Engineer: The target is the quinol monooxygenase YgiN from Bacteroidota.

Target sequence: MIYVIAKSVAKTDKIDETKKAMTALLEPTHSEDGCIQYDLHQDQDKPEIFFFYERWESREILDKHLKSDHLKIWSDQQKELLAEPMEVIFLDKVDSRMQT

Starting nanobody, numbered sequentially along the chain: QLQLVESGGGLVQPGGSLRLSCAASGFNRNDLYMAWVRQPHGKGLEYIATIDLIWDNQWYSDSVKGRFTISRDNAKNTLYLQMNSLKPEDTAMYYCAKTRGFGGSGTGVDYKGQGTQVTVSS

Folding the sequences together gives this model.
């Protein structure tokens, strides 16, 4: 299981356009084999800030996603829409099952 | 192990050019960004340029935009910084760095080399 948080910061005059571009990734990504989770969130206080919460079955599946047509479209849009490069964080899950 | 070795620094007059190189090895598959950062004497680290390793998208700070160019050569595992129209305020130690993204909001440099000095003076 691959766990990812990806942060994006839109240019202040591109917030709505960025939200539309990132929203367009949701349905194609959910249709990918081995996509377990792909959720887009917007910061409540800073509307320019977005987060993807992602789970993938394997690194090979994530690599296929990163090379997909819908991700290529997003990659071409980023310089015009984002104020800075995306921040991508790979995580280990801390197991809480001992509590339940 | 990630290893980063910078070279190409030196003394140059204002308006001059330098090309910095970074020999990189030991990347893992989660290393998605490379950057050039600099540290003027007695000051903190400043991001200058970032390149993503998937799509080759490039970002520049306003202080260097239009003057500096980040690039890479995958065959040689080498990152470059072409610096043109150099100014005295560009004087700093220059580092190539592994980063998870732009560090302006608290995300910092995860790993950097020992650096190469660039000095711009008359």

Analyst: Every structure and binding outcome here is a computed prediction, not a measurement.

Engineer: The first round puts tryptophan in place of the binder's Leu32, in CDR1. What is the consequence for binding?

Analyst: Improvement, as predicted. Leucine rests against the target's Val88 and Phe90. Tryptophan keeps both and reaches target Leu66, while binder Trp55 picks up target Met86. The larger ring probably covers this hydrophobic patch more fully. This becomes the parent sequence.

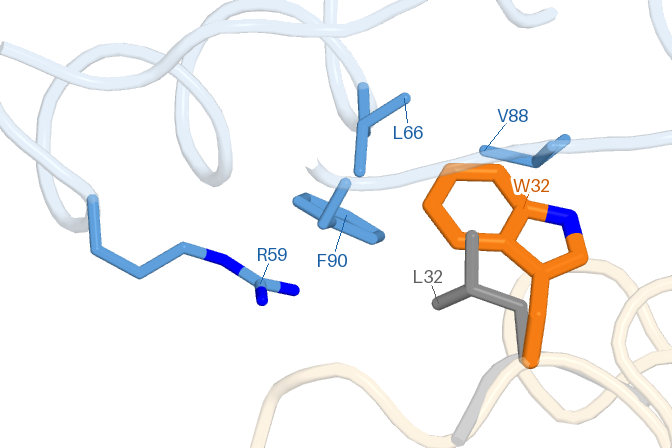
Tryptophan in place of Leu32, with the old side chain gray, the new one orange, and target Arg59, Leu66, Val88 and Phe90 blue. Here and below, any dashes link polar atoms that lie close in one sampled model; the discussion ignores those that don't recur across predictions.

Engineer: Is tyrosine in place of Arg29, leucine in place of Trp55 and glycine in place of Phe102 a gain, a loss or neutral?

Analyst: A predicted loss, so the parent sequence stays. Tyr29 only grazes target Arg59 and lacks arginine's salt bridge to target Glu60. In CDR2, Leu55 holds target Ser75 but gives up tryptophan's contacts with Leu66, Leu71 and Met86. Gly102 adds a backbone hydrogen bond to target Pro85. The losses seem to outweigh that bond, though no mutation is isolated.

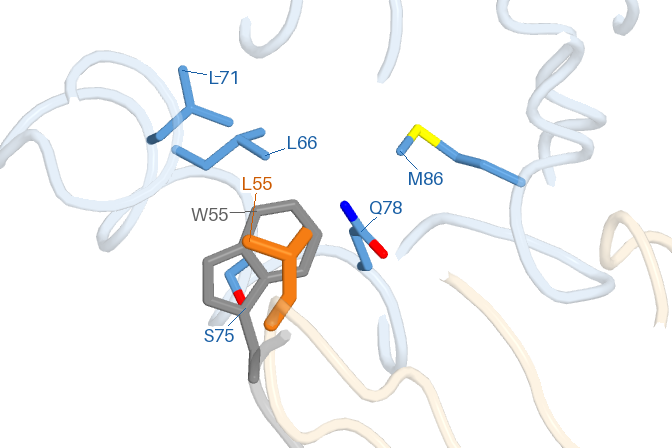
Leucine in place of Trp55, near target Leu66, Leu71, Ser75 and Met86.

Engineer: I only have budget for better binders. Does isoleucine in place of Trp32, with lysine in place of Gly103, qualify?

Analyst: It doesn't; predicted binding goes down. Ile32 keeps target Val88 but no longer reaches Leu66 or Phe90. Lys103, like the glycine, just brushes target Glu84, so the smaller side chain at 32 is the likelier cause.

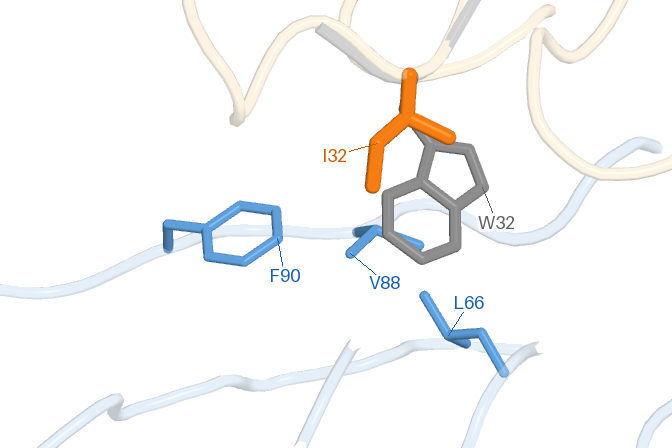
Isoleucine in place of Trp32, near target Leu66, Val88 and Phe90.

Engineer: With glutamate in place of Arg29 and alanine in place of Trp59, do we lose affinity?

Analyst: Yes, predicted affinity falls sharply, and no reliable complex emerges. In the parent sequence, binder Trp59 spans the target's Gln78, Lys79, Leu82, Glu84 and Pro85, which alanine could hardly do. Glu29 would also bring a negative charge near target Glu60. Either might be responsible.

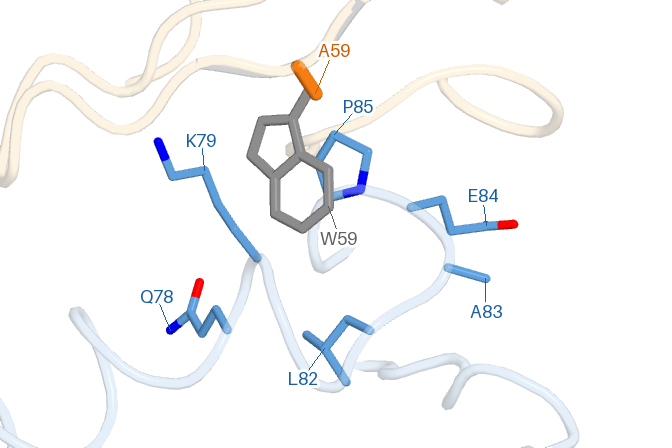
Alanine in place of Trp59, overlaid on the parent's pose near target Gln78, Lys79, Leu82 and Pro85.

Engineer: Give me a word for leucine in place of Ile54, asparagine in place of Trp55 and lysine in place of Trp59.

Analyst: Decline, and the predicted drop is large. The binder's placement becomes uncertain. Ile54 and Trp55 ordinarily meet target Leu66, and Trp59 covers the surface around target Leu82. Trading both CDR2 rings for polar side chains plausibly removes too much packing.

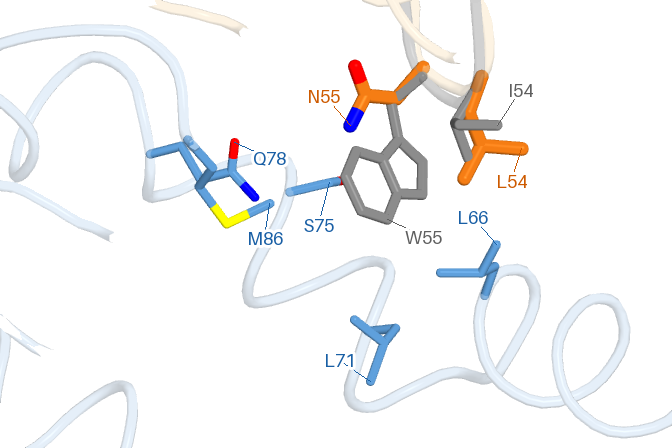
Asparagine in place of Trp55 and leucine in place of Ile54, overlaid on the parent's pose near target Leu66, Leu71 and Ser75.

Engineer: How would you label threonine in place of Gln58: gain, loss or neutral?

Analyst: Neutral, by prediction. Either CDR2 side chain only skims target Lys79. Neighbouring binder Trp59 loses some packing at no apparent cost. The mutation isn't carried forward.

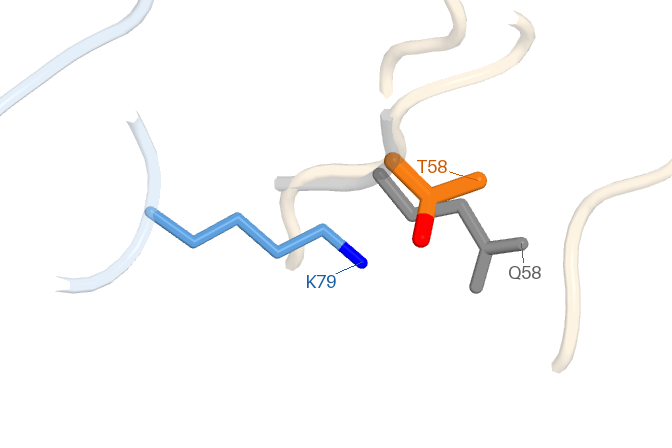
Threonine in place of Gln58, beside target Lys79.

Engineer: Does tyrosine in place of Asn57 earn a share of my budget?

Analyst: It doesn't; expected binding drops steeply. Asn57, in CDR2, hydrogen-bonds to the backbone of target Ser75. Tyrosine instead lies against that helix at Ser75, Asp76 and Lys79, bonding to Asp76, while binder Trp59 loses target Leu82. The new contacts apparently can't replace the fit of the small amide.

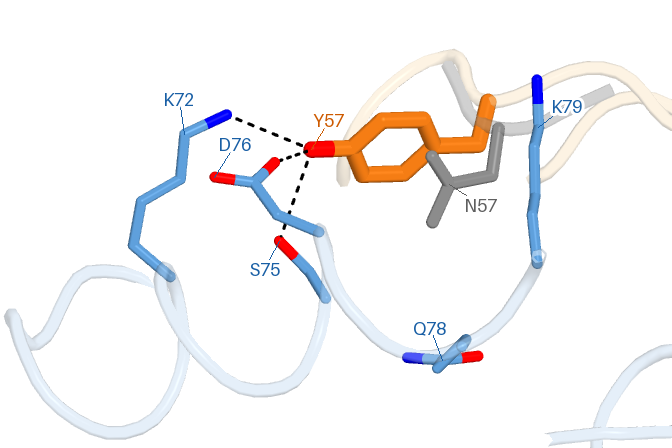
Tyrosine in place of Asn57, near target Ser75, Asp76 and Lys79.

Engineer: Does phenylalanine in place of Arg29 cost us affinity?

Analyst: Yes, a great deal in the prediction. Arginine contacts target Arg59 and pairs with target Glu60. Phenylalanine can't form that salt bridge, but without a dependable structure, the size of the drop goes unexplained.

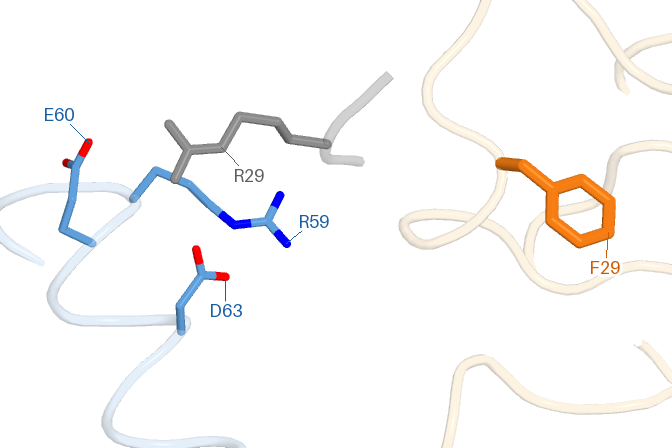
Phenylalanine in place of Arg29, overlaid on the parent's pose near target Arg59, Glu60 and Asp63.

Engineer: What is your verdict on leucine in place of Asn30?

Analyst: Decline, as modelled. Both CDR1 residues sit against target Phe90, but leucine drops the hydrogen bond to target Arg59. That may matter here because nothing is gained in exchange.

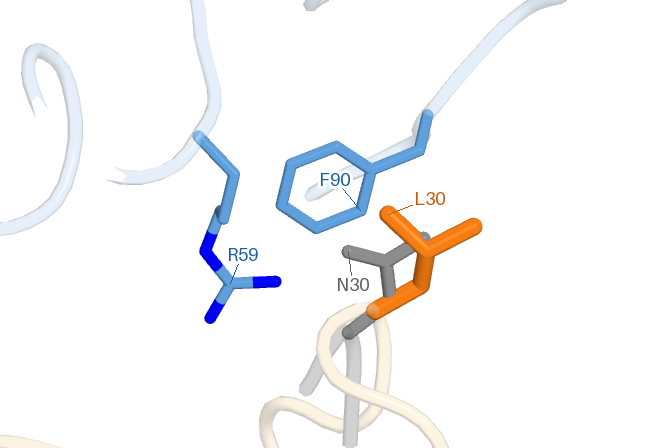
Leucine in place of Asn30, near target Arg59 and Phe90.

Engineer: Gain, loss or neutral for isoleucine in place of Gly103?

Analyst: Neutral in the prediction. A glancing contact with target Glu84 gives way to one with Pro85, so the added side chain seems to bury little. The parent sequence stands.

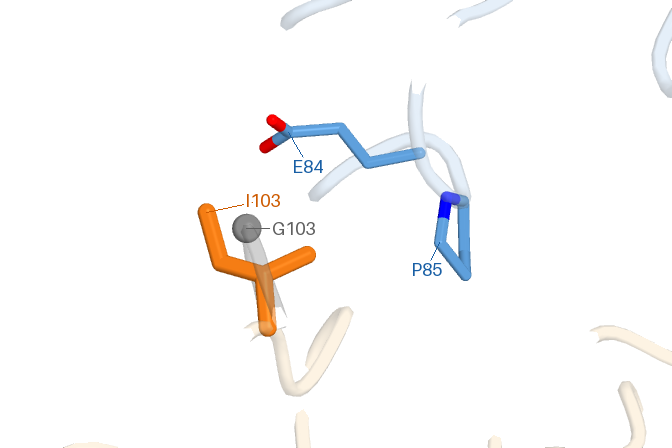
Isoleucine in place of Gly103, near target Glu84 and Pro85.

Engineer: Does aspartate in place of Tyr33, with phenylalanine in place of Ile54, qualify as a better binder?

Analyst: It doesn't; computed binding weakens. Tyr33 lies against the target's Pro85 and Met86 and hydrogen-bonds to the Met86 backbone, whereas the short, charged aspartate scarcely reaches them. Phe54 retains target Leu66, but binder Trp32 and Trp55 lose target Phe90 and Met86, respectively. Both mutations could contribute.

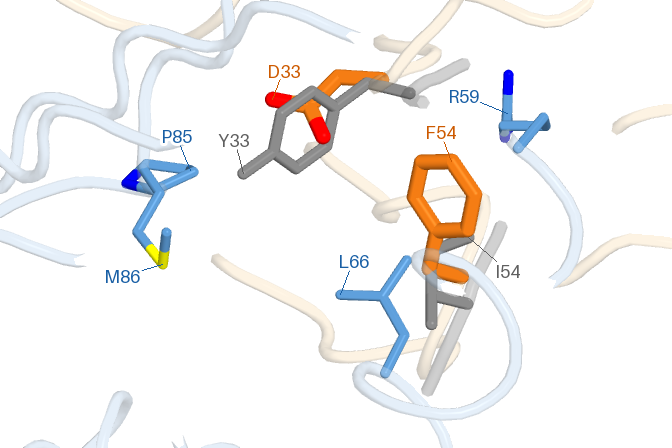
Aspartate in place of Tyr33 and phenylalanine in place of Ile54, near target Leu66, Pro85 and Met86.

Engineer: If we put proline in place of Trp32, do we lose affinity?

Analyst: Yes, predicted affinity plunges, and the binder has no trustworthy placement. Proline is probably too small to bridge the target's Leu66, Val88 and Phe90, and its rigid backbone may distort CDR1.

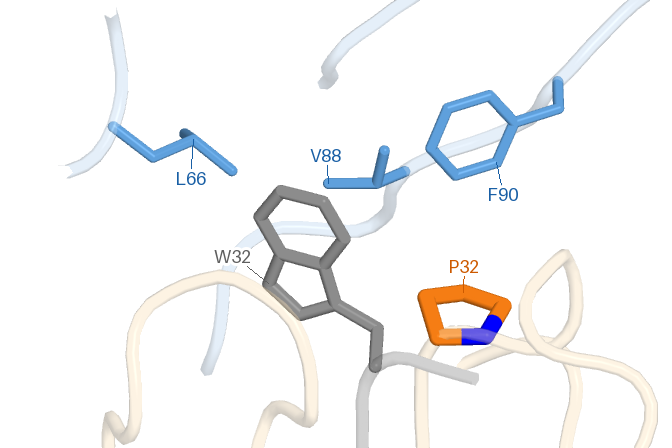
Proline in place of Trp32, with target Leu66, Val88 and Phe90.

Engineer: Sum up lysine in place of Arg29, valine in place of Asn30 and asparagine in place of Arg100.

Analyst: Decline is the prediction. Lys29 stays against target Arg59 but misses the salt bridge to Glu60. Val30 keeps target Phe90 without bonding to Arg59. Asn100 preserves the backbone pairing with target Val88, so the visible losses are in CDR1, though the effects can't be separated.

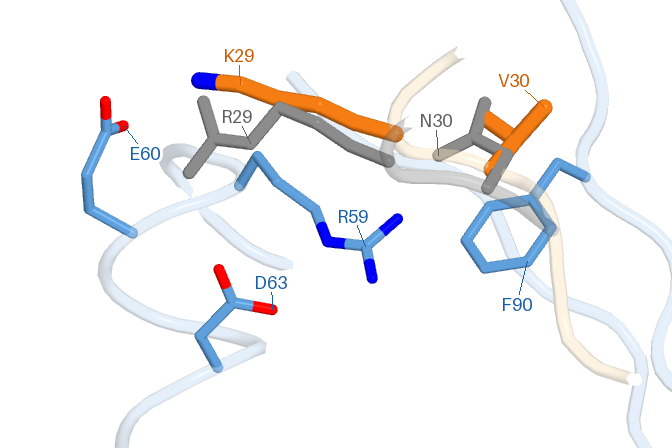
Lysine in place of Arg29 and valine in place of Asn30, near target Arg59, Glu60 and Phe90.

Engineer: Which label fits phenylalanine in place of both Arg29 and Trp32, plus asparagine in place of Ser105?

Analyst: A large predicted loss, with no credible bound structure. Phe29 alone already does that, so this round says little about a smaller ring at 32, or about Ser105, which has no lasting target contact.

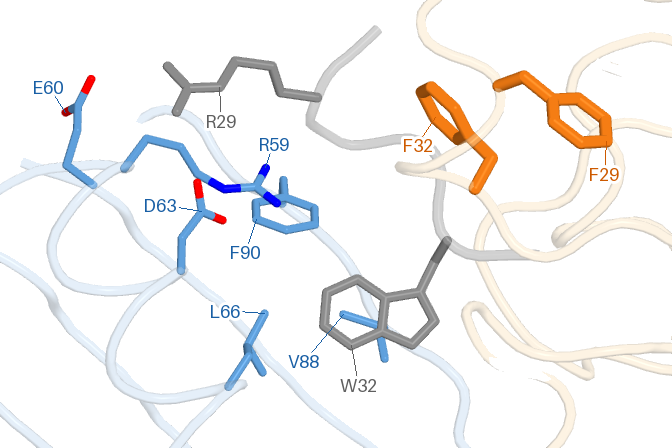
Phenylalanine in place of Arg29 and Trp32, overlaid on the parent's pose near target Arg59, Glu60, Leu66 and Phe90.

Engineer: Should my budget cover threonine in place of Asn30, glycine in place of Phe102 and asparagine in place of Gly108?

Analyst: It should; predicted binding goes up. Where Phe102 hardly meets the target, Gly102 forms a backbone-to-backbone hydrogen bond with its Pro85, perhaps helped by glycine's flexibility. Asn108 comes lightly against target Glu87, and binder Arg100 now packs there. Thr30 keeps target Phe90 without the bond to Arg59, so that bond isn't essential. The credit belongs to the set, which becomes the parent sequence.

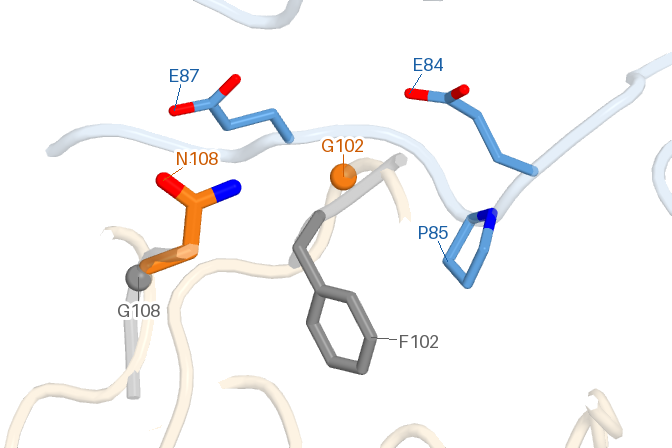
Glycine in place of Phe102 and asparagine in place of Gly108, near target Glu84, Pro85 and Glu87.

Engineer: Do we give up affinity with leucine in place of Ile54 and serine in place of Gly101?

Analyst: Yes, modelled affinity falls a long way. Leu54 still meets target Leu66, and Ser101 presses against target Glu87, which glycine only brushes. But binder Arg100 loses Glu87, Gly102 loses its bond to target Pro85, and Trp59 loses target Leu82. A side chain at 101 may shift the loop, although Leu54 isn't cleared.

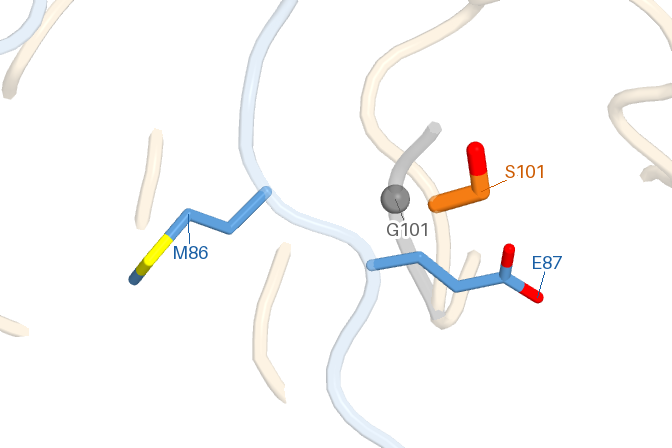
Serine in place of Gly101, near target Met86 and Glu87.

Engineer: What comes of tyrosine in place of Arg29 and leucine in place of Met34?

Analyst: Improvement, according to the prediction. In this parent sequence, Arg29 contacts target Arg59 but no longer has its salt bridge. Tyr29 settles against the target's Ile2, Arg59 and Phe90, plausibly extending the hydrophobic contact. Neither residue at 34 steadily touches the target, though an indirect effect is possible. Tyr29 finds no such packing in the second round, so its surroundings seem to matter. Both mutations are kept.

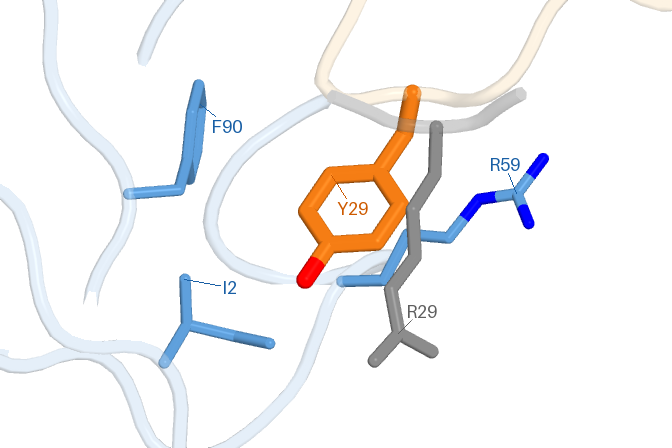
Tyrosine in place of Arg29, near target Ile2, Arg59 and Phe90.

Engineer: Is tyrosine in place of Gly101, with alanine in place of Gly102, a gain, a loss or neutral?

Analyst: A heavy predicted loss. Tyr101 bonds to target Glu84 and rests on Glu87, and Ala102 touches target Pro85. However, the backbone hydrogen bonds from binder 102 to Pro85 and from Gly103 to Glu84 disappear. The side chains probably hinder the loop's close approach.

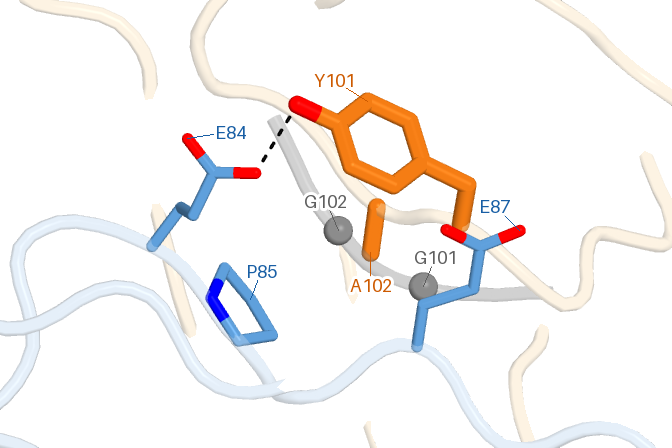
Tyrosine in place of Gly101 and alanine in place of Gly102, with the old binder overlaid on the new pose near target Glu84, Pro85 and Glu87.

Engineer: Which design comes out best overall?

Analyst: The one carrying Tyr29, Thr30, Trp32, Leu34, Gly102 and Asn108. Its interface is confidently modelled, and it is predicted to bind far better than the start.

Its sequence is: QLQLVESGGGLVQPGGSLRLSCAASGFNYTDWYLAWVRQPHGKGLEYIATIDLIWDNQWYSDSVKGRFTISRDNAKNTLYLQMNSLKPEDTAMYYCAKTRGGGGSGTNVDYKGQGTQVTVSS

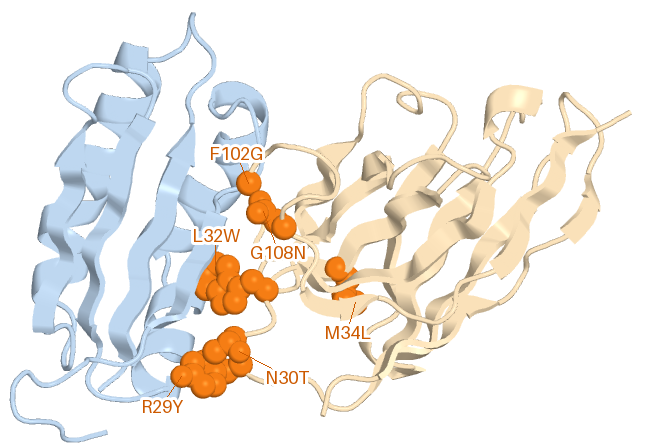
The whole final complex, with the target pale blue, the binder pale orange and side chains that differ from the start as orange spheres.

Engineer: So what does this target want from a binder?

Analyst: The predictions favor broad aromatic coverage. In CDR1, that means Trp32 across the target's Leu66, Val88 and Phe90, the one gain traced to a single mutation, and Tyr33 at target Pro85 and Met86. Tyr29 suits target Ile2 and Phe90 in the final design's setting. In CDR2, they favor Ile54 and Trp55 at target Leu66, Trp59 around target Leu82, and a small Asn57 bonding to the backbone of target Ser75. Glycines at 101 and 102 appear to let the binder's backbone pair along target Glu84 to Val88.

They disfavor isoleucine or proline at binder position 32, tyrosine at 57 and, in the earlier parent sequence, phenylalanine at 29 or leucine at 30. Combined mutations also argue against removing the rings at 33, 55 and 59 or adding side chains at 101 and 102. Extra contacts are a poor trade in these predictions when they displace backbone hydrogen bonds to target Ser75 or Pro85.